The target is the peptide methionine sulfoxide reductase MsrA from Betaproteobacteria.

Target sequence: MVETTFLAGGCFWCLEAVFQRVRGVSRVQSGYMGGELAQPSYEKICSGRTGHAEVVCVHFDPAQVSFESLLEIFFAIHDPTTLNRQGHDIGSQYRSAVFAVGSQQLEQAQAFLQRLGQSGHYKDPIVTQLQLVTEAEFTGQAGITSKTFWPAEADHDNYFDRNPYQGYCMAVVRPKVEKAASLFADRLA

Starting nanobody, numbered sequentially along its chain: QVQLVESGGGLVQAGDSLTLSCAASGRTSSIFEMGWFRQHPGKEREFVASIIRRNGVTYYADSVKGRFTISRDDVKNMVYLQMNSLKPEDTAVYYCAADVVGGGGTSGETNAYWGQGTQVTVSS

All structures and binding effects here are predictions rather than measurements, and they may be mistaken.

## Design 1: position 55

Is the target predicted to be bound less tightly after mutating the binder's Asn55 to Ser?

Result: Yes, the prediction is much less tightly. In the starting design, Asn55 in CDR2 hydrogen-bonds to the backbone of the target's His88. Serine may be too short to reach it, though the variant has no reliable modelled pose to confirm this. The starting design remains the running best.

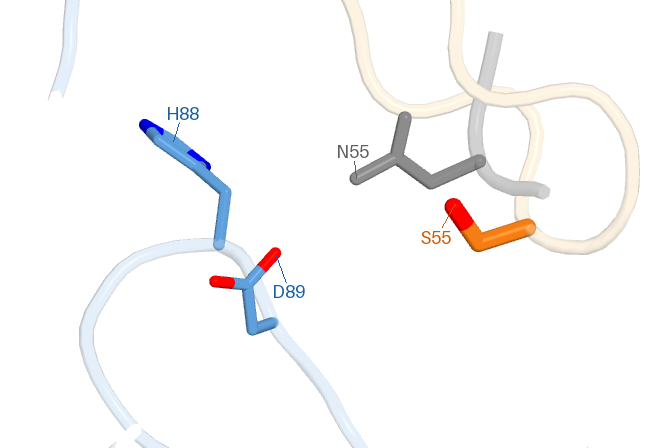
Asn55 to Ser near the target's His88 and Asp89, with the old side chain gray, the new one orange and target residues blue. In every panel, a dashed line is a polar contact in that particular model; the text goes by what most predictions agree on, which may be fewer bonds.

## Design 2: position 105

Is Gly105 to Glu a help, a hindrance, or neither for predicted binding?

Result: A predicted help. Gly105 in CDR3 makes a backbone-to-backbone hydrogen bond with the target's Asp155, whereas glutamate only grazes that residue. Elsewhere, the binder's Phe37 gains packing against target Tyr165, and the backbone of its Asn111 gains a hydrogen bond to target Asn163. The benefit may therefore be indirect, with the loop settling differently once a flexible glycine is gone. This design becomes the running best.

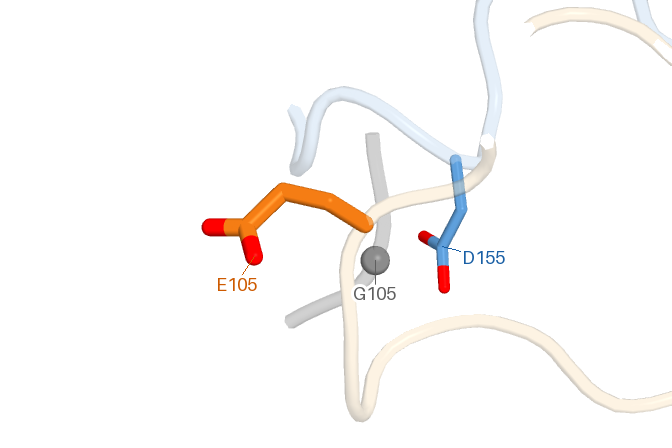
Gly105 to Glu beside the target's Asp155.

## Design 3: positions 55 and 101

What consequence do Asn55 to Leu and Val101 to Lys together have for modelled binding?

Result: Modelled binding becomes far weaker. In the running best, Asn55 only brushes the target's His88 and Asp89, while Val101 in CDR3 nestles against target Trp13, Tyr42, Asp155, His156 and Tyr159. The variant cannot be placed reliably. A long, charged lysine plausibly suits that largely aromatic pocket poorly, but the two effects cannot be separated. Neither mutation is kept.

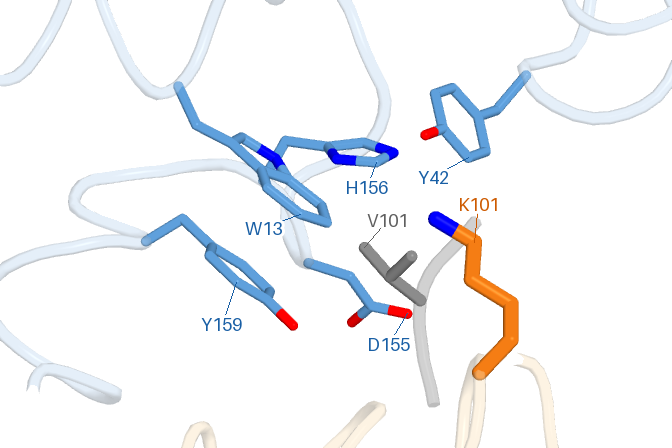
Val101 to Lys among the target's Trp13, Tyr42, Asp155, His156 and Tyr159.

## Design 4: position 104

Would the Gly104 to Tyr variant be a stronger or a weaker predicted binder?

Result: Much weaker, the prediction suggests. The backbone of Gly104 in CDR3 hydrogen-bonds to the target's Asp155, and tyrosine trades this for a glancing contact with target Glu153. The binder's Phe37, Tyr59 and Val101 also lose their packing against target Tyr165, Val172 and Asp155, respectively. The bulky ring probably reshapes the loop and shifts the wider interface. Gly104 stays.

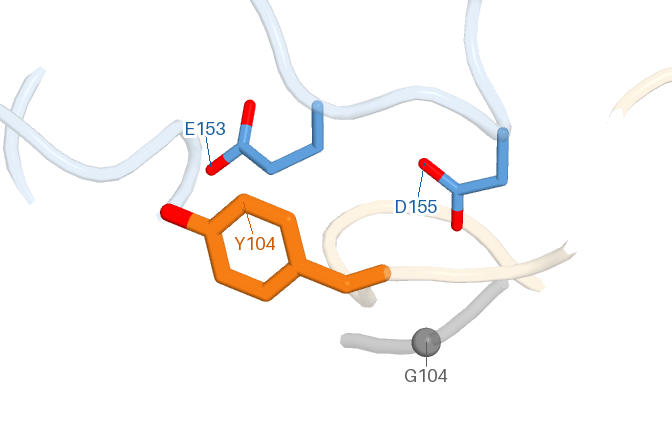
Gly104 to Tyr with the target's Glu153 and Asp155.

## Design 5: position 50

Is the target expected to be held less tightly after Ser50 to Arg?

Result: Yes, a far looser hold is expected. Ser50 in CDR2 lies just within reach of the target's Gly167. No dependable pose emerges with arginine, perhaps because there is little room for a large charged group so near the target's backbone. The running best is unchanged.

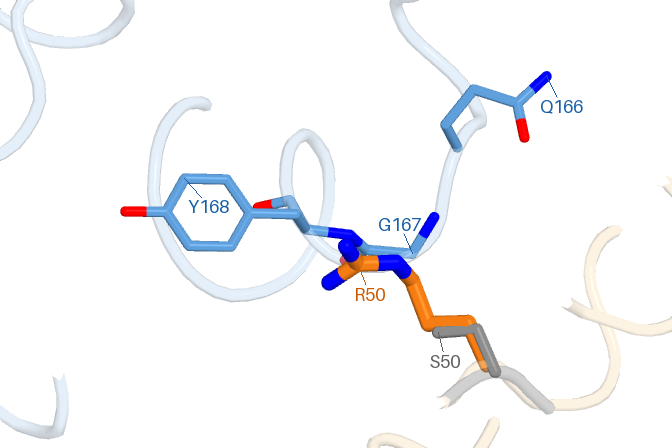
Ser50 to Arg, overlaid on the earlier design's pose, with the target's Gln166, Gly167 and Tyr168.

## Design 6: position 110

What is your verdict on Thr110 to Tyr: a help, a hindrance, or neither for computed binding?

Result: A large computed hindrance. Thr110 in CDR3 makes only marginal contact with the target's Arg162 and Asn163, and the variant's placement is uncertain. Such faint contacts do not explain the loss, although the ring may crowd its surroundings. The mutation is dropped.

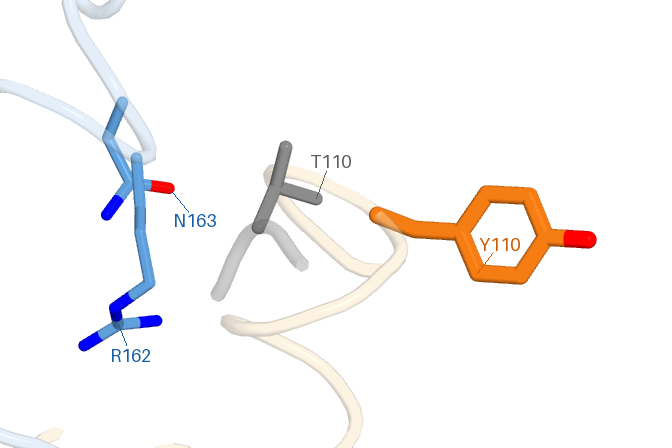
Thr110 to Tyr, overlaid on the earlier design's pose, with the target's Arg162 and Asn163.

## Design 7: positions 32 and 103

What do Phe32 to Ile and Gly103 to Leu together do to predicted binding?

Result: Predicted binding becomes much weaker. Phe32 in CDR1 rests against the target's Trp13 and Tyr168, while Gly103 in CDR3 skims target Asp155. The variant yields no trustworthy complex. Lost aromatic packing, a less flexible loop, or both could be responsible. Neither mutation is carried forward.

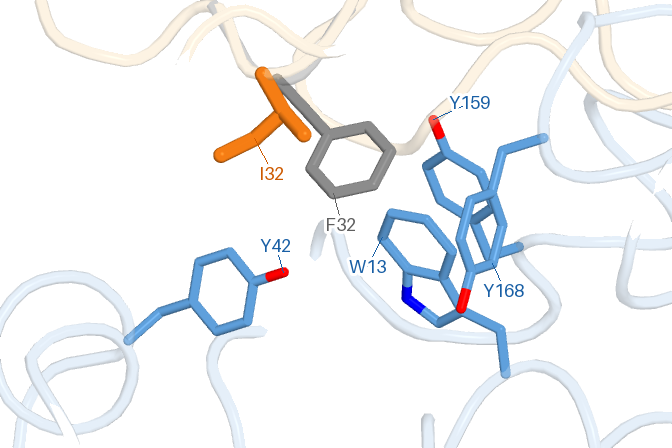
Phe32 to Ile, overlaid on the earlier design's pose, with the target's Trp13, Tyr42, Tyr159 and Tyr168.

## Design 8: position 54

Would the Arg54 to Gln variant be modelled as a stronger or a weaker binder?

Result: Neither; it is modelled as roughly equivalent. In the running best, Arg54 in CDR2 lies against the target's Cys46 and Tyr94 and hydrogen-bonds to the latter. Glutamine keeps that bond and adds one to the backbone of Cys46, which may offset the lost packing. With no clear gain, Arg54 stays.

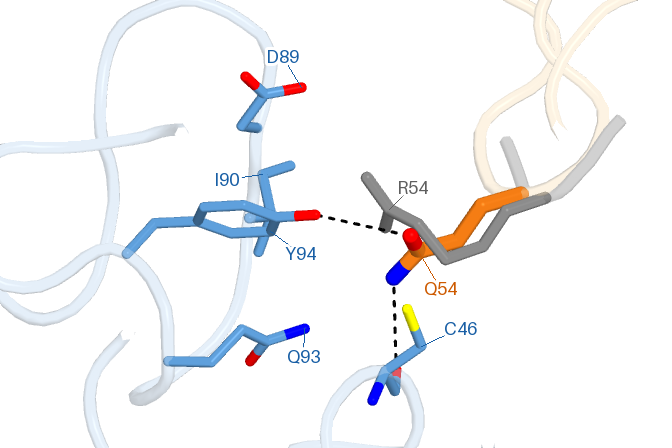
Arg54 to Gln with the target's Cys46, Asp89, Ile90, Gln93 and Tyr94.

## Design 9: position 50

Will the predicted hold on the target be looser after Ser50 to Glu?

Result: Yes, far looser in the prediction. Serine's light contact with the target's Gly167 gives way to a complex that cannot be modelled with confidence. Since both arginine and glutamate fare badly, the trouble is probably size or burying a charge of either sign. Ser50 is retained.

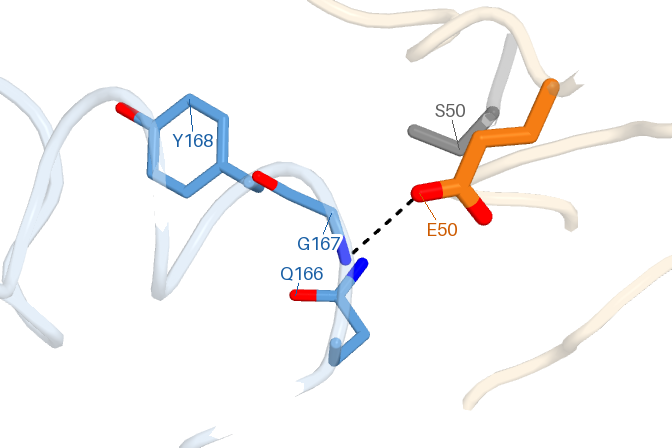
Ser50 to Glu with the target's Gln166, Gly167 and Tyr168.

## Design 10: position 59

Does Tyr59 to Met help modelled binding, hinder it, or do neither?

Result: It hinders modelled binding greatly. Tyr59 in CDR2 covers the target's Tyr168, Ala171 and Val172. Methionine instead meets Gly167, Met170 and Ala171 on the same helical stretch, and the binder's Phe37 loses its packing against target Tyr165. A flexible hydrophobic chain seems a poor substitute for a broad ring against Tyr168. Tyr59 stays.

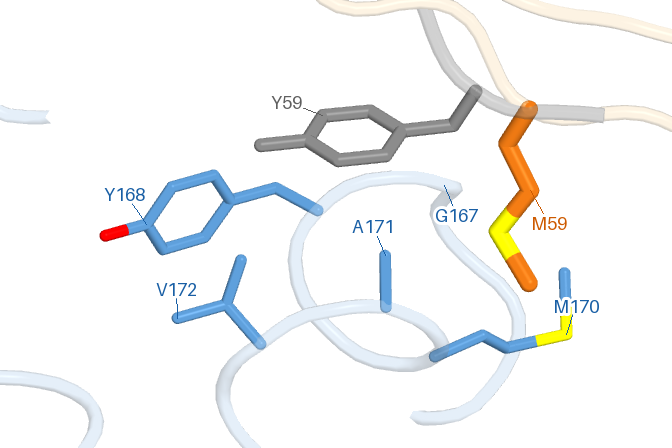
Tyr59 to Met with the target's Gly167, Tyr168, Met170, Ala171 and Val172.

## Design 11: position 32

What consequence does Phe32 to Val have for computed binding?

Result: Computed binding becomes far weaker. The mutation removes the ring that sits against the target's Trp13 and Tyr168, and no convincing pose remains. This single change shows that position 32 matters in its own right, probably because a small branched side chain cannot span those two aromatic residues. The running best stands.

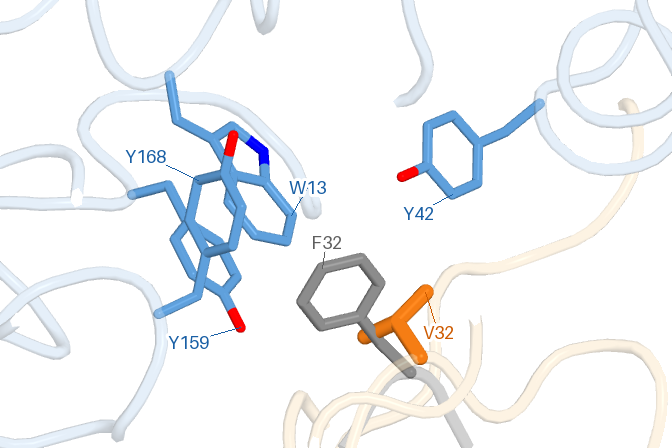
Phe32 to Val with the target's Trp13, Tyr42, Tyr159 and Tyr168.

## Design 12: position 111

Would Asn111 to Met give a stronger or a weaker predicted binder?

Result: A much weaker one, by prediction. Asn111 in CDR3 hydrogen-bonds to the target's Arg162, Asn163 and Asp155 backbone, and fits against target Tyr159 and Asn163. Methionine lacks the amide that both donates and accepts hydrogen bonds, which may explain why the variant finds no reliable placement. It is not kept.

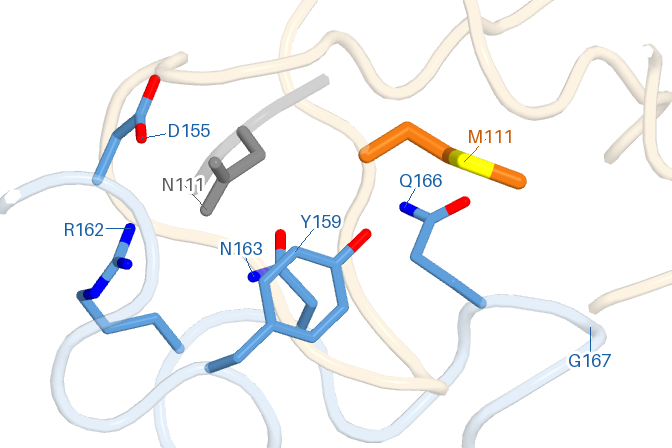
Asn111 to Met, overlaid on the earlier design's pose, with target residues including Asp155, Tyr159, Arg162 and Asn163.

## Design 13: position 111

Is the target expected to be bound less tightly after Asn111 to Phe?

Result: Yes, much less tightly, according to the prediction. A ring could in principle stack against the target's Tyr159, but it cannot replace asparagine's side-chain bonds to target Asp155, Arg162 and Asn163. The pose is again uncertain. Both substitutions suggest that this site needs a compact polar group, and Asn111 stays.

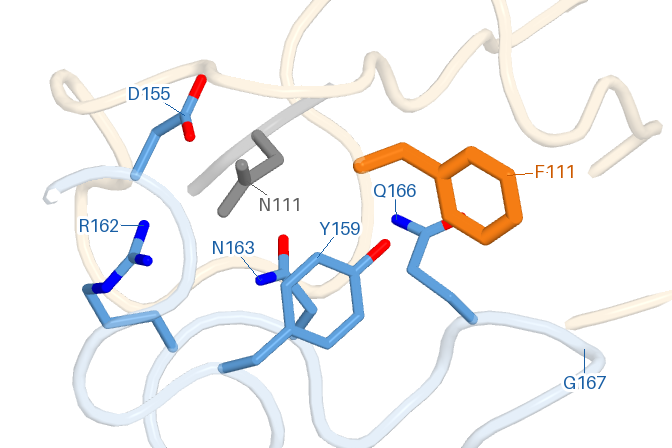
Asn111 to Phe, overlaid on the earlier design's pose, with target residues including Asp155, Tyr159, Arg162 and Asn163.

## Design 14: positions 52 and 110

Are Ile52 to Val and Thr110 to Ser together a help, a hindrance, or neither for predicted binding?

Result: A predicted help. Each side chain loses one carbon. Ile52 in CDR2 presses against the target's Tyr168, which valine only just reaches, while serine keeps threonine's faint contacts with target Arg162 and Asn163. The binder's Glu33 also loses a hydrogen bond to the backbone of target Gly167. These contacts do not explain the gain, and neither mutation can be credited alone. Both join Glu105 in the new running best.

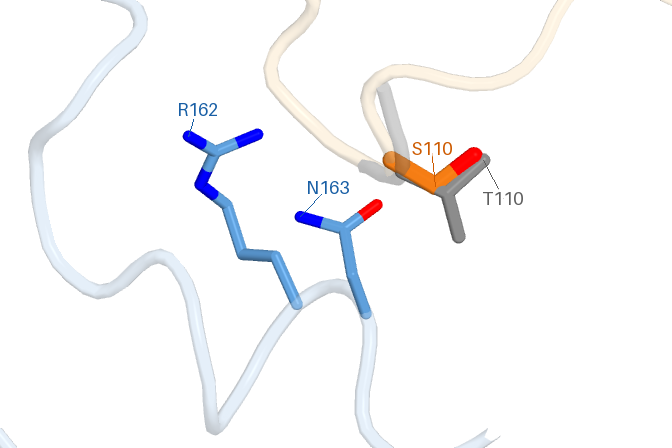
Thr110 to Ser with the target's Arg162 and Asn163.

## Design 15: positions 32 and 110

What happens to modelled binding with Phe32 to Leu and Ser110 to Arg?

Result: Modelled binding weakens sharply. Leucine removes the ring facing the target's Trp13 and Tyr168. Arginine adds bulk and positive charge where serine lightly meets target Arg162 and Asn163, possibly inviting repulsion. The variant has no dependable pose, and either change could be the cause. Both are discarded.

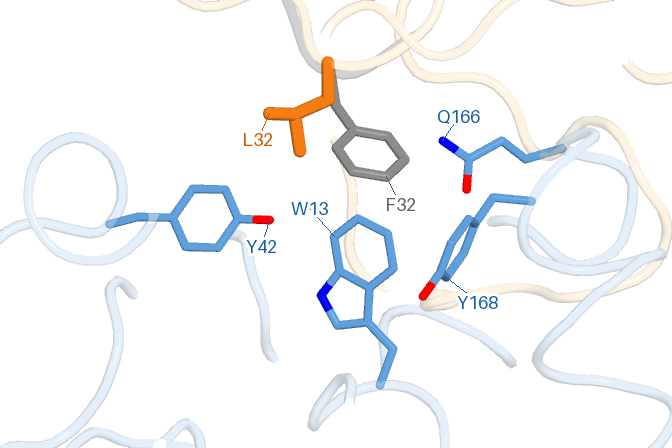
Phe32 to Leu, overlaid on the earlier design's pose, with the target's Trp13, Tyr42, Gln166 and Tyr168.

## Design 16: position 99

Would the Asp99 to Phe variant be a stronger or a weaker predicted binder?

Result: Stronger, the prediction suggests. Asp99 in CDR3 leans on the target's Gln166, as does the new phenylalanine, and the binder's Val52 now sits snugly against target Tyr168. A neutral ring may offer a broader packing surface while avoiding the cost of stripping water from a carboxylate. This design becomes the running best.

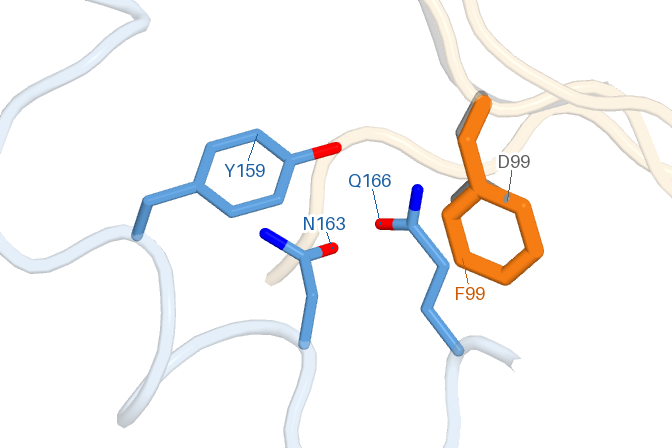
Asp99 to Phe with the target's Tyr159, Asn163 and Gln166.

## Design 17: position 54

Will the computed hold on the target be looser after Arg54 to Tyr?

Result: Yes, the computed hold is far looser. In the current running best, Arg54 forms a salt bridge with the target's Asp89 and a hydrogen bond to its Tyr94. With tyrosine, the binder cannot be positioned reliably. Since neutral glutamine is tolerated in an earlier design, the rigid ring is a likelier cause than lost charge alone. Arg54 stays.

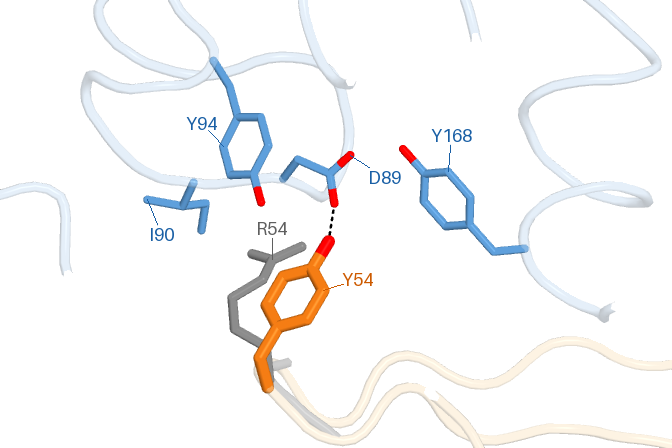
Arg54 to Tyr with the target's Asp89, Ile90, Tyr94 and Tyr168.

## What this target wants from a binder

The overall best is design 16, which carries Ile52 to Val, Asp99 to Phe, Gly105 to Glu and Thr110 to Ser. It is predicted to bind far better than the start, with a confidently modelled interface.

Final sequence: QVQLVESGGGLVQAGDSLTLSCAASGRTSSIFEMGWFRQHPGKEREFVASIVRRNGVTYYADSVKGRFTISRDDVKNMVYLQMNSLKPEDTAVYYCAAFVVGGGETSGESNAYWGQGTQVTVSS

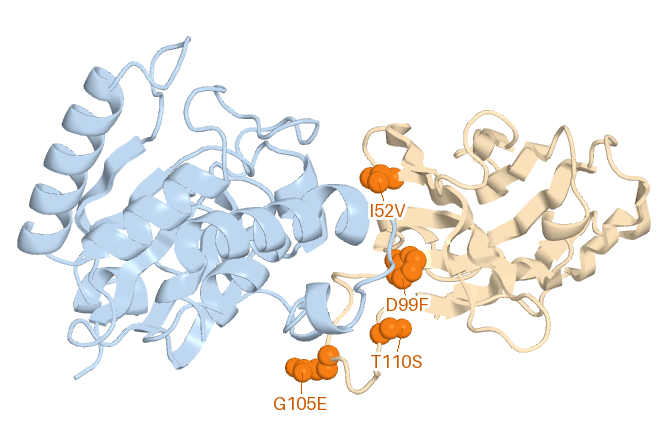
The whole final complex, with the target pale blue, the binder pale orange and side chains that differ from the start as orange spheres.

The predictions favor aromatic and hydrophobic side chains against the target's aromatic surface: binder Phe32 against target Trp13 and Tyr168, binder Tyr59 along the helix bearing Tyr168, and binder Val101 in the pocket that includes target Tyr42 and Tyr159. They also prefer phenylalanine to aspartate at binder position 99, beside target Gln166.

For polar contacts, they favor the binder's Asn111 at target Asp155, Arg162 and Asn163, its Asn55 near target His88, and a flexible hydrogen-bonding arginine or glutamine at position 54 for target Tyr94. The binder's Gly102 to Gly104 hold target Asp155 through their backbones. Glu105 and the pairing of Val52 with Ser110 are favored too, though their direct contacts do not show why.

The predictions argue against giving the binder large charged residues at position 50, tyrosine at 54, 104 or 110, or hydrophobic residues at 111, and against removing its rings at 32 and 59.